Reading side-chain swaps in a minibinder against a bacterial EIIB protein

The target is a bacterial PTS EIIB type-2 domain-containing protein, from a family that passes phosphate to sugars during their uptake. Its binding site is made mostly of helices and neighbouring loops.

Target sequence: MSSAKYRALVCCRAGMGSSAMLKIKCDQVINEEGYSIATETGNLDAIQDFDGDLVITMSDLAEELLADAKIAHVAGIRNIVDKKEIKEQLEAFLEAVEA

Starting binder, 88 residues long: SLERRRRARAALEDVKFILENILGADEETDSAETIRFAAAIKRIVLEGDVPGSLAREILRGADELEAAKTMEERKRIIRKIIDLIDAQ

Structure prediction before any mutation:
Amino acid sequence: MSSAKYRALVCCRAGMGSSAMLKIKCDQVINEEGYSIATETGNLDAIQDFDGDLVITMSDLAEELLADAKIAHVAGIRNIVDKKEIKEQLEAFLEAVEA
Amino acid sequence: SLERRRRARAALEDVKFILENILGADEETDSAETIRFAAAIKRIVLEGDVPGSLAREILRGADELEAAKTMEERKRIIRKIIDLIDAQ
């Protein structure tokens, strides 16, 4: 059972392998920094039914999701293996929801 | 079958996308991450039912990637795998 304060959906348009890799990198950052975020993966269809706090995805899909106005917080990632960018996006999310 | 071919194509594009991200990353890949990337590539290829001769070549490339000692060597291997996929 997760005791994390926030839930995030990790989703990558390229495929389930890329989604799994992005989740691994996100979890590495979360664990290293001590963020209270629990991640899960799903396909693009899962986004519409997701009732958590954040969607983490590729920057092009993030722009589409934000334009749709159905999702309050979306983190767009340009490179799925760069932990620096992932950290920056998760910090931005936390600052937005904890301000 | 058509669905099998679609799944194989999706697997190849997935592998290519991961490899392109590794090439474009600002951070160098260490040995532990290289092993993780190689394992992911092998899993995607095997689960995607990629055609046998191509699958064998990509799996061999993943083994070479896992054994590589320098980032320069890793990038050369990665580009080789991408070229194999693009030649399809």
């Amino acid at each position: 059972m997760s005791s994390a304060k926030y839930r995030a959906l990790v989703c990558c348009r390229a495929g389930m392998g890329s989604s799994a890799m992005l989740k691994i990198k996100c979890d590495q950052v979360i664990n290293e920094e001590g963020y209270s975020i629990a991640t899960e993966t799903g396909n693009l269809d899962a986004i519409q039914d997701f009732d958590g706090d954040l969607v983490i995805t590729m920057s092009d899909l993030a722009e589409e999701l934000l334009a749709d106005a159905k999702i309050a917080h979306v983190a767009g990632i340009r490179n799925i293996v760069d932990k620096k960018e992932i950290k920056e996006q998760l910090e931005a999310f936390l600052e937005a929801v904890e301000a | 079958s058509l669905e099998r071919r679609r799944r194989a194509r999706a697997a190849l594009e997935d592998v290519k996308f991961i490899l392109e991200n590794i090439l474009g990353a600002d951070e160098e890949t260490d040995s532990a991450e290289t092993i993780r990337f190689a394992a992911a590539i092998k899993r995607i290829v095997l689960e995607g039912d990629v055609p046998g001769s191509l699958a064998r070549e990509i799996l061999r490339g993943a083994d070479e990637l896992e054994a590589a000692k320098t980032m320069e060597e890793r990038k050369r291997i990665i580009r080789k795998i991408i070229d194999l996929i693009d030649a399809q």

On the target, a loop carrying Ala14 and Gly15 leads into a helix that displays Met16, Gly17, Ser18, Ala20, Met21, Ile24, Lys25 and Gln28. Nearby lie Met58, on a strand, and a loop from Arg78 to Asp82. The binder faces this surface with its first two helices and the loop between them.

Each mutant is made from the best design so far, called the parent, and compared with it. All structures are predicted, and every binding outcome is computed from them rather than measured.

What happens on changing arginine 36 to lysine in the binder's second helix? Predicted binding is far weaker, and the swap is dropped. Arginine rests against target Ile24, whereas lysine only grazes Ile24 and Gln28. The charge is unchanged, so looser packing in this parent may be responsible, although the loss is large for so small a change.

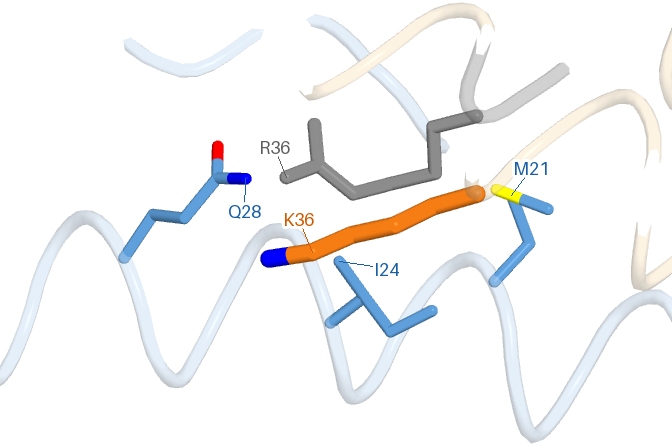
Binder arginine 36 to lysine near target Met21, Ile24 and Gln28, with the old side chain gray, the new one orange and target residues blue. The close-ups each come from a single predicted structure, whose polar contacts are dashed; the text counts only contacts that most of the models share.

How does aspartate 26 to glutamate fare in the binder's loop? Computed binding goes down sharply, so aspartate stays. It sits near target Asp82, another negative charge, while glutamate makes no lasting contact. Separating like charges would ordinarily help, so the contacts do not explain this result.

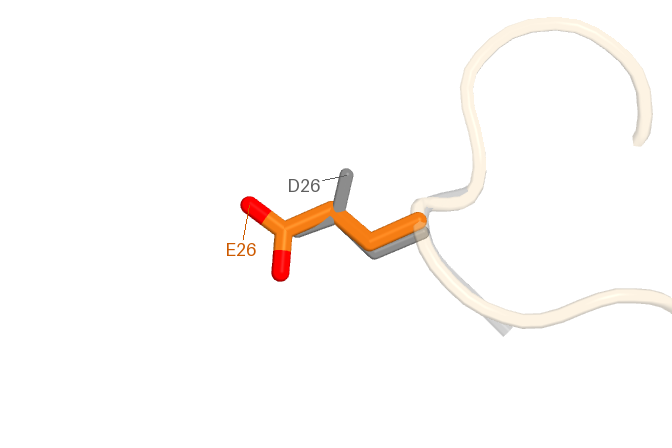
Binder aspartate 26 to glutamate, with the old binder overlaid on the new pose and no target residue near enough to draw.

What about asparagine 21 to valine in the binder's first helix? This mutant badly underperforms in silico and is discarded. Asparagine lies against target Asn79 and Ile80, hydrogen bonding to the backbone of Ile80 and, through its own backbone, to Asn79. With valine, the binder cannot be placed reliably. Valine's branched, nonpolar side chain probably cannot reproduce the amide's fit against this loop.

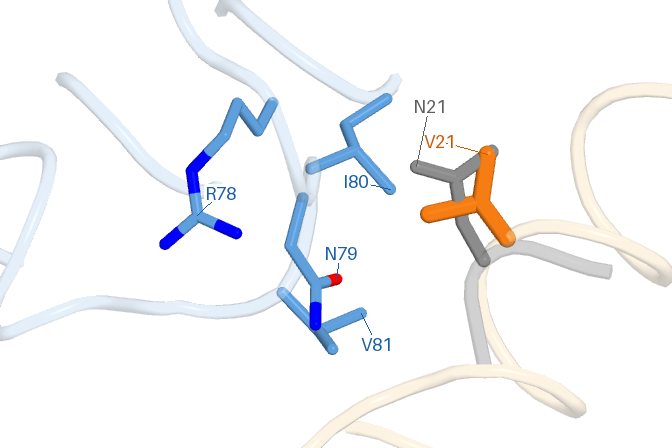
Binder asparagine 21 to valine, beside target Arg78, Asn79, Ile80 and Val81.

Does changing isoleucine 18 to threonine in the same helix matter? Predicted affinity is about the same, and the parent is kept. Isoleucine presses on target Ser18, while the smaller, more polar threonine just brushes Ser18 and Ile80. Binder Arg36 also loses its packing against target Ile24, which cautions against blaming that contact alone for the earlier lysine result.

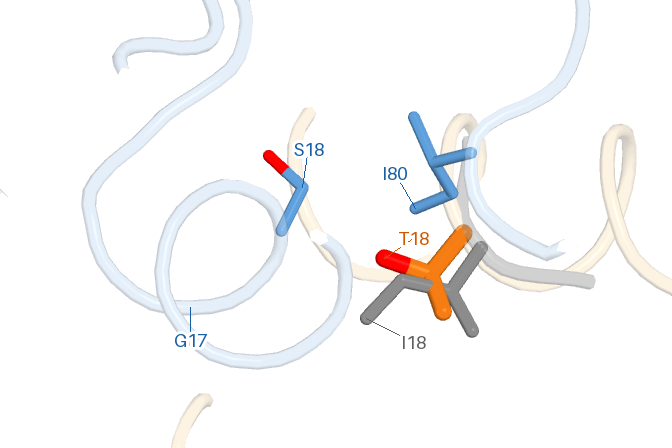
Binder isoleucine 18 to threonine, with target Gly17, Ser18 and Ile80.

What follows from aspartate 14 to glutamate, also in the first helix? Predicted affinity is lower, so the swap is left behind. Aspartate hydrogen bonds to target Ser18 and to the backbone of Gly17 and Ser18. Glutamate keeps these bonds, but its packing shifts from target Gly15 and Gly17 to Ala14, Gly15 and Ser18. Although binder Ile18 and Ala40 gain contact with target Met21, the longer acid may fit this spot less neatly.

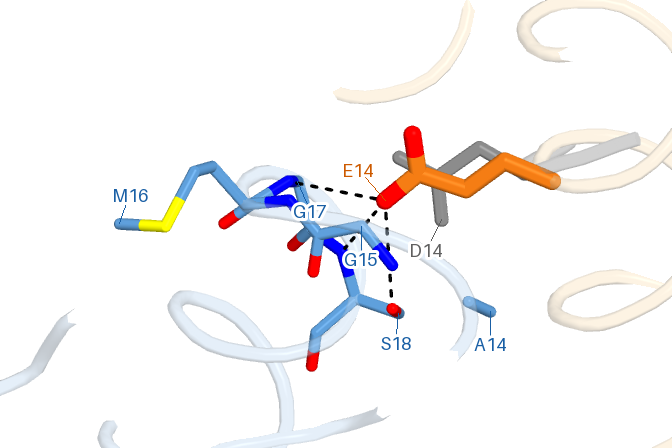
Binder aspartate 14 to glutamate, with target Ala14 through Ser18.

And alanine 40 to isoleucine, in the binder's second helix? Computed binding goes up, and this mutant becomes the parent. Alanine scarcely reaches target Met21, whereas isoleucine settles against both Gly17 and Met21. Binder Ile18 also gains contact with that methionine, while binder Glu33 loses its hydrogen bond to target Gln28. The larger hydrophobic side chain likely fills space that alanine leaves empty.

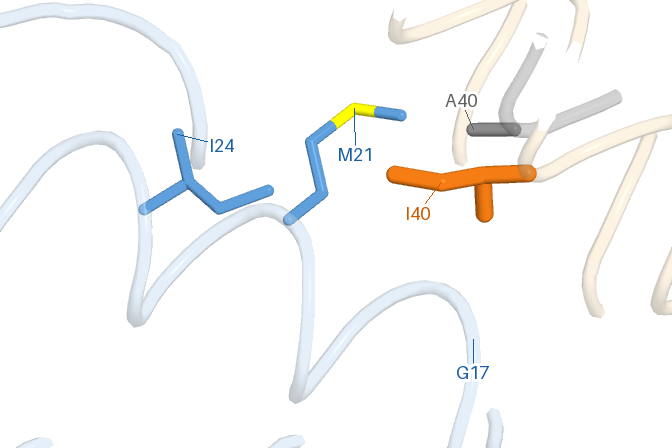
Binder alanine 40 to isoleucine, facing target Gly17, Met21 and Ile24.

How does the binder respond to asparagine 21 to serine together with phenylalanine 37 to tryptophan? Predicted binding is weaker, and neither swap is kept. Serine retains the backbone bond to target Asn79 but loses the bond to Ile80. Tryptophan, in the second helix, keeps target Met21 but gives up Val81. Binder Ile18 also leaves target Met21, though binder Glu33 regains its bond to target Gln28. Either swap could be responsible.

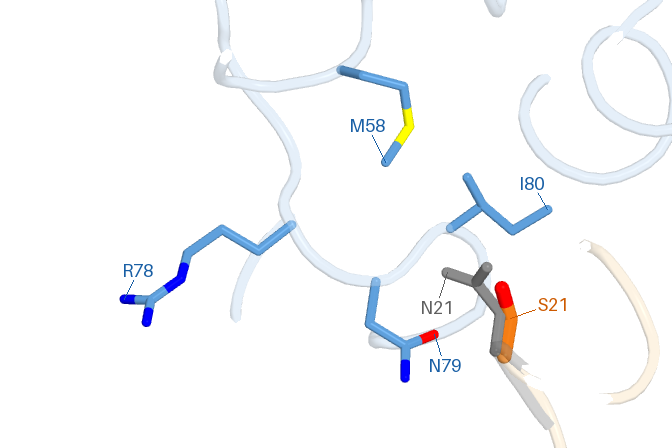
Binder asparagine 21 to serine, with target Met58, Arg78, Asn79 and Ile80.

What if the binder's loop takes alanine 25 to glutamine and glutamate 27 to aspartate? The pair underperforms in silico and is set aside. Glutamine turns a glancing contact with target Val81 into packing and a hydrogen bond to its backbone, while aspartate loses glutamate's faint contacts with target Val81, Lys83 and Lys84. Binder Ile18 and Ile40 come away from target Met21 and Gly17, respectively, which may outweigh the new bond.

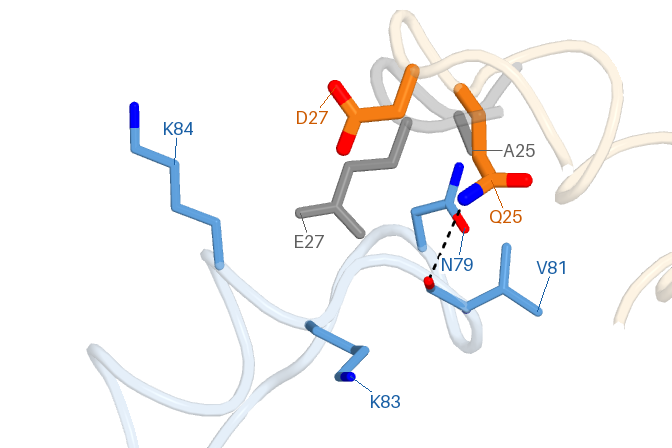
Binder alanine 25 to glutamine and glutamate 27 to aspartate, near target Asn79, Val81, Lys83 and Lys84.

What does glutamate 33 to aspartate do in the binder's second helix? Predicted affinity is higher, giving a new parent. Both acids form a salt bridge with target Lys25, but aspartate also restores the hydrogen bond to Gln28. The shorter side chain seems to hold its charge where it can serve both partners.

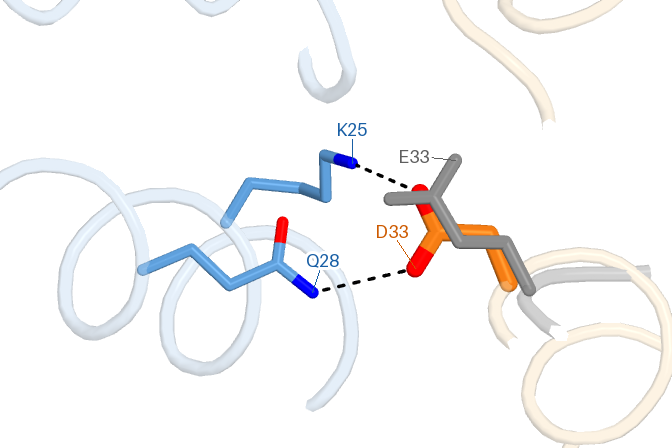
Binder glutamate 33 to aspartate, with target Lys25 and Gln28.

What comes of combining phenylalanine 17 to valine, isoleucine 18 to tyrosine and phenylalanine 37 to valine? Computed binding goes down steeply, and the parent stands. In the parent, binder Phe17 nestles among target Cys12, Ala14, Ser18, Met58 and Ile80, while binder Ile18 and Phe37 share target Met21. The mutant has no dependable bound arrangement. Lost packing or crowding by tyrosine could explain this, but the swaps cannot be separated.

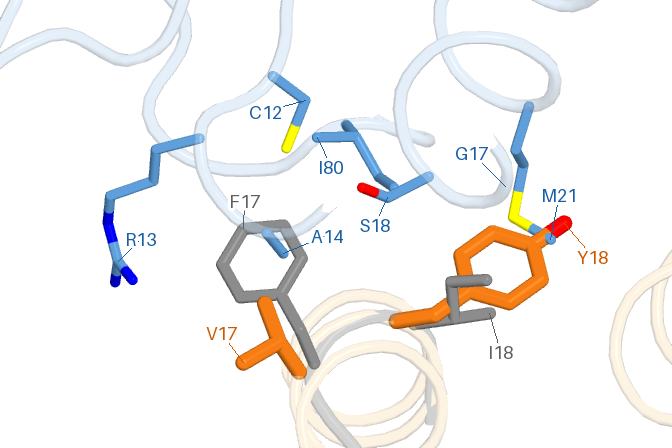
Binder isoleucine 18 to tyrosine and phenylalanine 17 to valine, overlaid on the parent's pose near target Cys12, Ala14, Ser18, Met21 and Ile80.

How about phenylalanine 17 to histidine with serine 31 to asparagine? This mutant outperforms the parent in silico, and both swaps carry forward. Histidine still lies against target Ala14, Met58 and Ile80, gives up Cys12, and hydrogen bonds to Ser18. Binder Ile18 gains contact with target Gly17. Position 31, in the binder's second helix, has no stable contact before or after, so histidine is the likelier cause, though it is not tested alone.

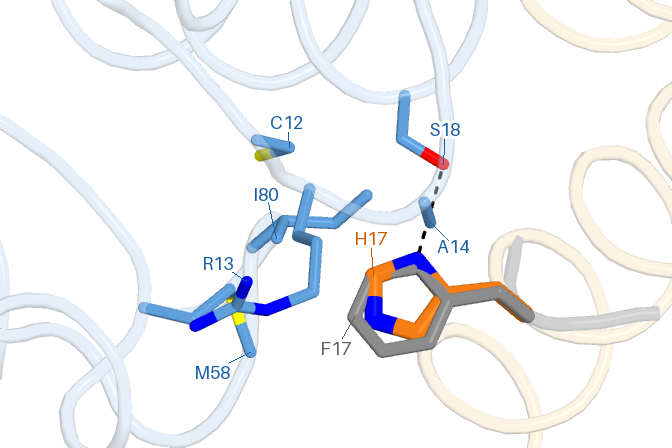
Binder phenylalanine 17 to histidine, among target Cys12, Ala14, Ser18, Met58 and Ile80.

Does glycine 24 to glutamine, at the end of the binder's first helix, change anything? Computed binding is essentially level, and glycine remains. Either residue merely skims target Asn79, so the added side chain appears to find little to hold.

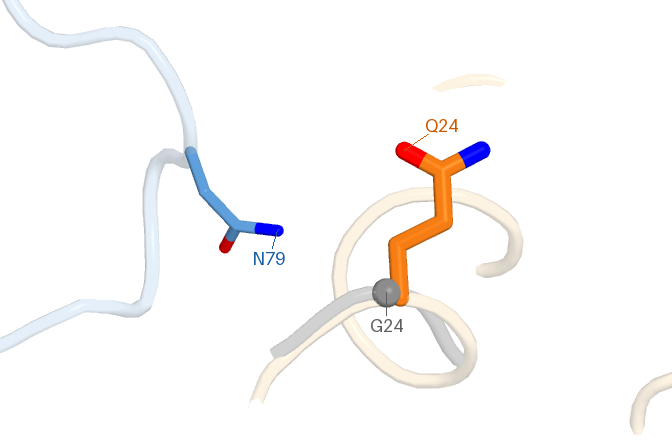
Binder glycine 24 to glutamine, next to target Asn79.

What happens when the second helix takes arginine 36 to lysine, phenylalanine 37 to valine and isoleucine 44 to valine? Predicted binding is stronger, and all three enter the parent. Lysine keeps the packing against target Ile24. Binder Val37 holds target Met21 but releases Lys25 and Val81, and binder Val44 now hardly reaches target Gly17. Meanwhile, binder Asp14 gains a hydrogen bond to the backbone of target Met16, and binder Ile22 meets target Val81.

Smaller side chains may let the first helix seat better, though no single swap can take the credit. The same lysine is very costly alone in the starting design, so its effect evidently depends on its surroundings.

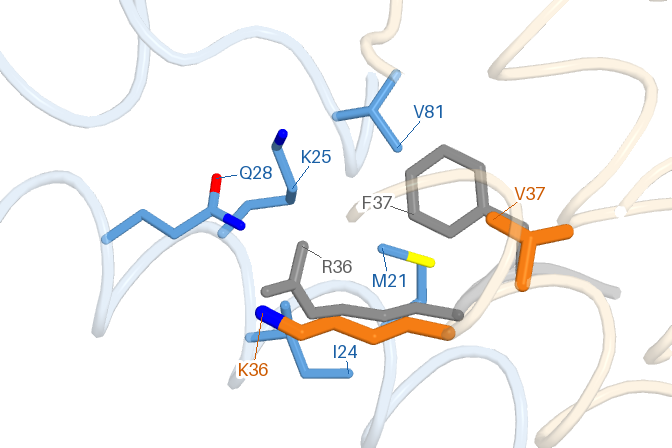
Binder phenylalanine 37 to valine and arginine 36 to lysine, with target Met21, Ile24, Lys25, Gln28 and Val81.

What is the effect of aspartate 14 to proline? Predicted affinity is far lower, and the swap is rejected. The binder's aspartate bonds to the backbone of target Met16, Gly17 and Ser18, at the start of a helix, where exposed amide groups welcome a negative charge. With proline, no trustworthy placement emerges. Proline lacks that charge and may also distort the binder's helix.

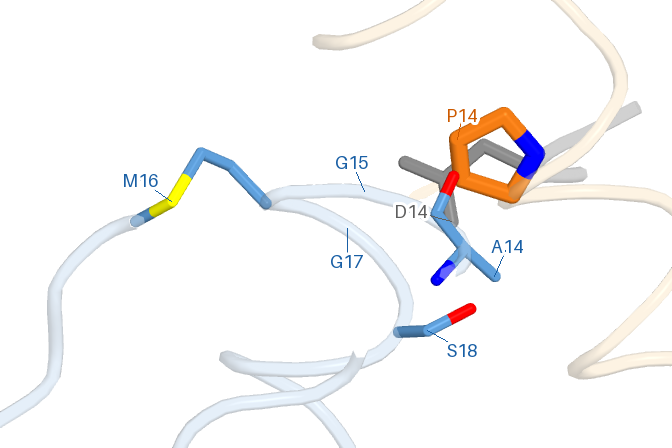
Binder aspartate 14 to proline, overlaid on the parent's pose beside target Ala14 through Ser18.

And aspartate 14 to alanine, paired with glycine 24 to leucine? Computed binding goes down a long way, so the parent is retained. The binder's position on the target is again uncertain. Alanine suits a helix but cannot make aspartate's hydrogen bonds. Since binder Gly24 only brushes target Asn79 and tolerates glutamine, the missing acid is the likelier cause, although leucine may contribute.

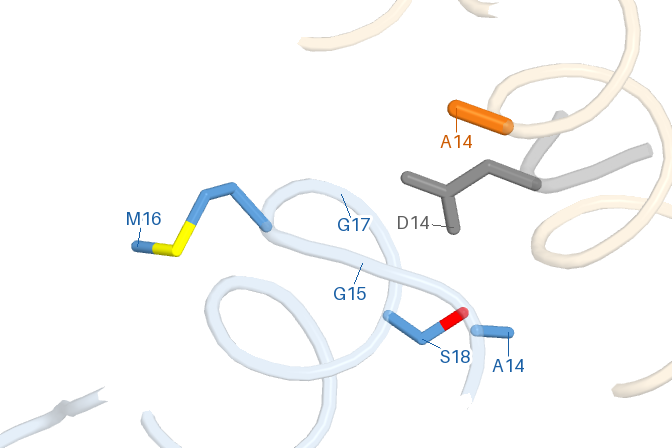
Binder aspartate 14 to alanine, with target Ala14 through Ser18.

Where does lysine 42 to arginine, in the binder's second helix, lead? Predicted binding is much the same, and lysine stays. Neither side chain engages the target consistently, so exchanging one positive residue for another plausibly leaves the interface alone.

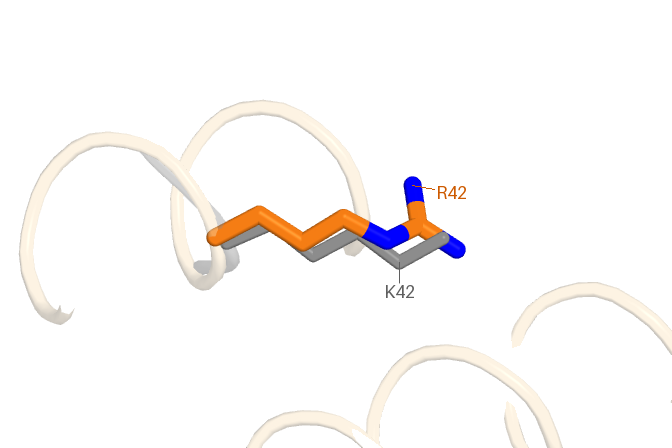
Binder lysine 42 to arginine, with no target residue close enough to show.

What about aspartate 14 to serine alongside arginine 43 to valine? The mutant underperforms in silico by a wide margin and is dropped. Serine bonds only to the backbone of target Ala14, replacing the whole network at Met16, Gly17 and Ser18. Valine, in the second helix, loses a marginal contact with target Ala20. The swaps are not separated, but a small neutral hydroxyl looks like a poor substitute for the acid.

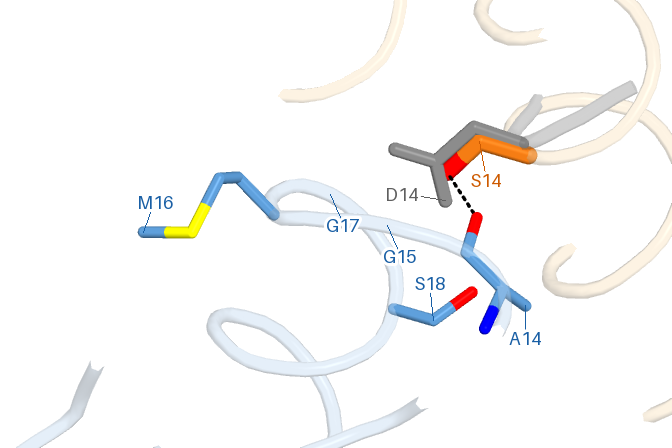
Binder aspartate 14 to serine, with target Ala14 through Ser18.

How do isoleucine 22 to glutamine and aspartate 33 to glycine fare together? Predicted binding is much weaker, and neither is adopted. In the parent, the first helix's Ile22 rests on target Val81, while binder Asp33 pairs with target Lys25 and Gln28. The mutant cannot be positioned with confidence. Losing the hydrophobic contact, losing the salt bridge or loosening a helix with glycine could each play a part.

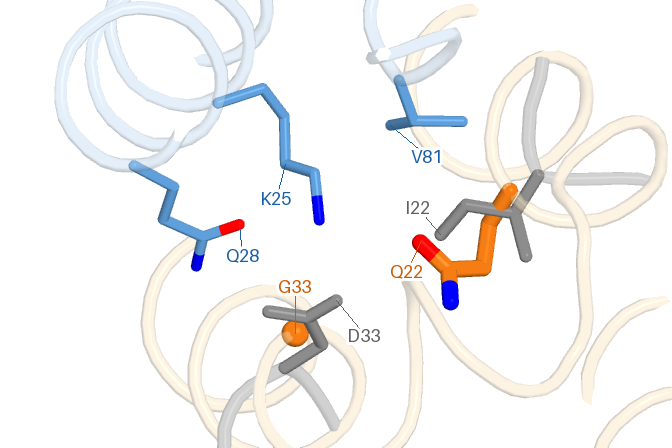
Binder aspartate 33 to glycine and isoleucine 22 to glutamine, overlaid on the parent's pose with target Lys25, Gln28 and Val81.

What does histidine 17 to leucine do to the binder? Predicted affinity is about unchanged, and histidine is kept. Leucine contacts target Ala14 and Met58 but lacks histidine's packing against Ile80 and hydrogen bond to Ser18. That bond therefore seems dispensable, and fitting against Ala14 and Met58 may matter more.

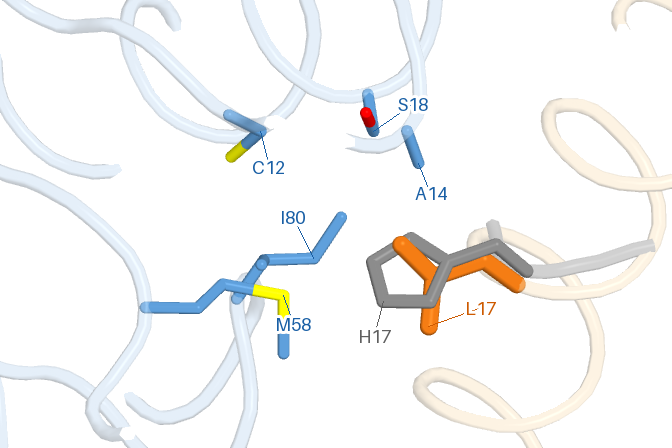
Binder histidine 17 to leucine, among target Cys12, Ala14, Ser18, Met58 and Ile80.

The best design overall is the last parent, which differs from the start by carrying His17, Asn31, Asp33, Lys36, Val37, Ile40 and Val44. Its predicted binding is far stronger than that of the starting design, and its interface is modelled with confidence.

Its sequence is: SLERRRRARAALEDVKHILENILGADEETDNADTIKVAAIIKRVVLEGDVPGSLAREILRGADELEAAKTMEERKRIIRKIIDLIDAQ

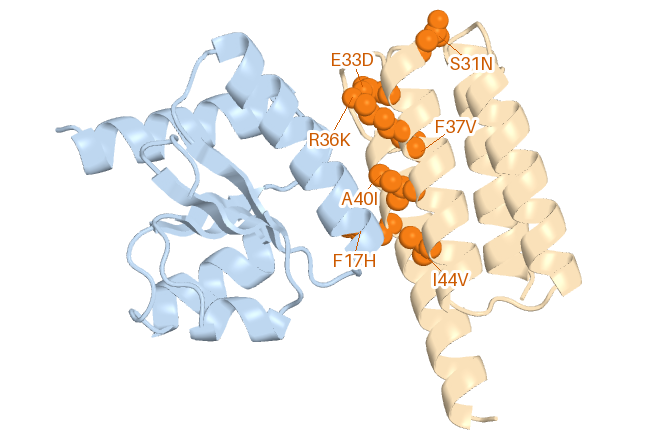
The whole final complex, with the target pale blue, the binder pale orange and side chains that differ from the start as orange spheres.

What, then, does this target want from a binder? The predictions favor an aspartate at binder position 14, capping the target helix at Met16, Gly17 and Ser18. Along the same binder helix, they favor histidine or leucine at 17 against target Ala14 and Met58, and asparagine at 21 against target Asn79 and Ile80, with isoleucine at 22 resting on target Val81. On the binder's second helix, they favor a short acid at 33 for target Lys25 and Gln28, and a hydrophobic isoleucine at 40 over target Gly17, Ala20 and Met21. The smaller binder residues Lys36, Val37 and Val44 are supported only as a set.

The predictions argue against lengthening or removing the acid at binder position 14, replacing Asn21 with valine, lengthening Asp26, or giving up Ile22 and Asp33 together. Glutamine at 24 and arginine at 42, on or beyond the rim of the interface, offer no computed gain, and a new hydrogen bond is best weighed against any packing lost elsewhere.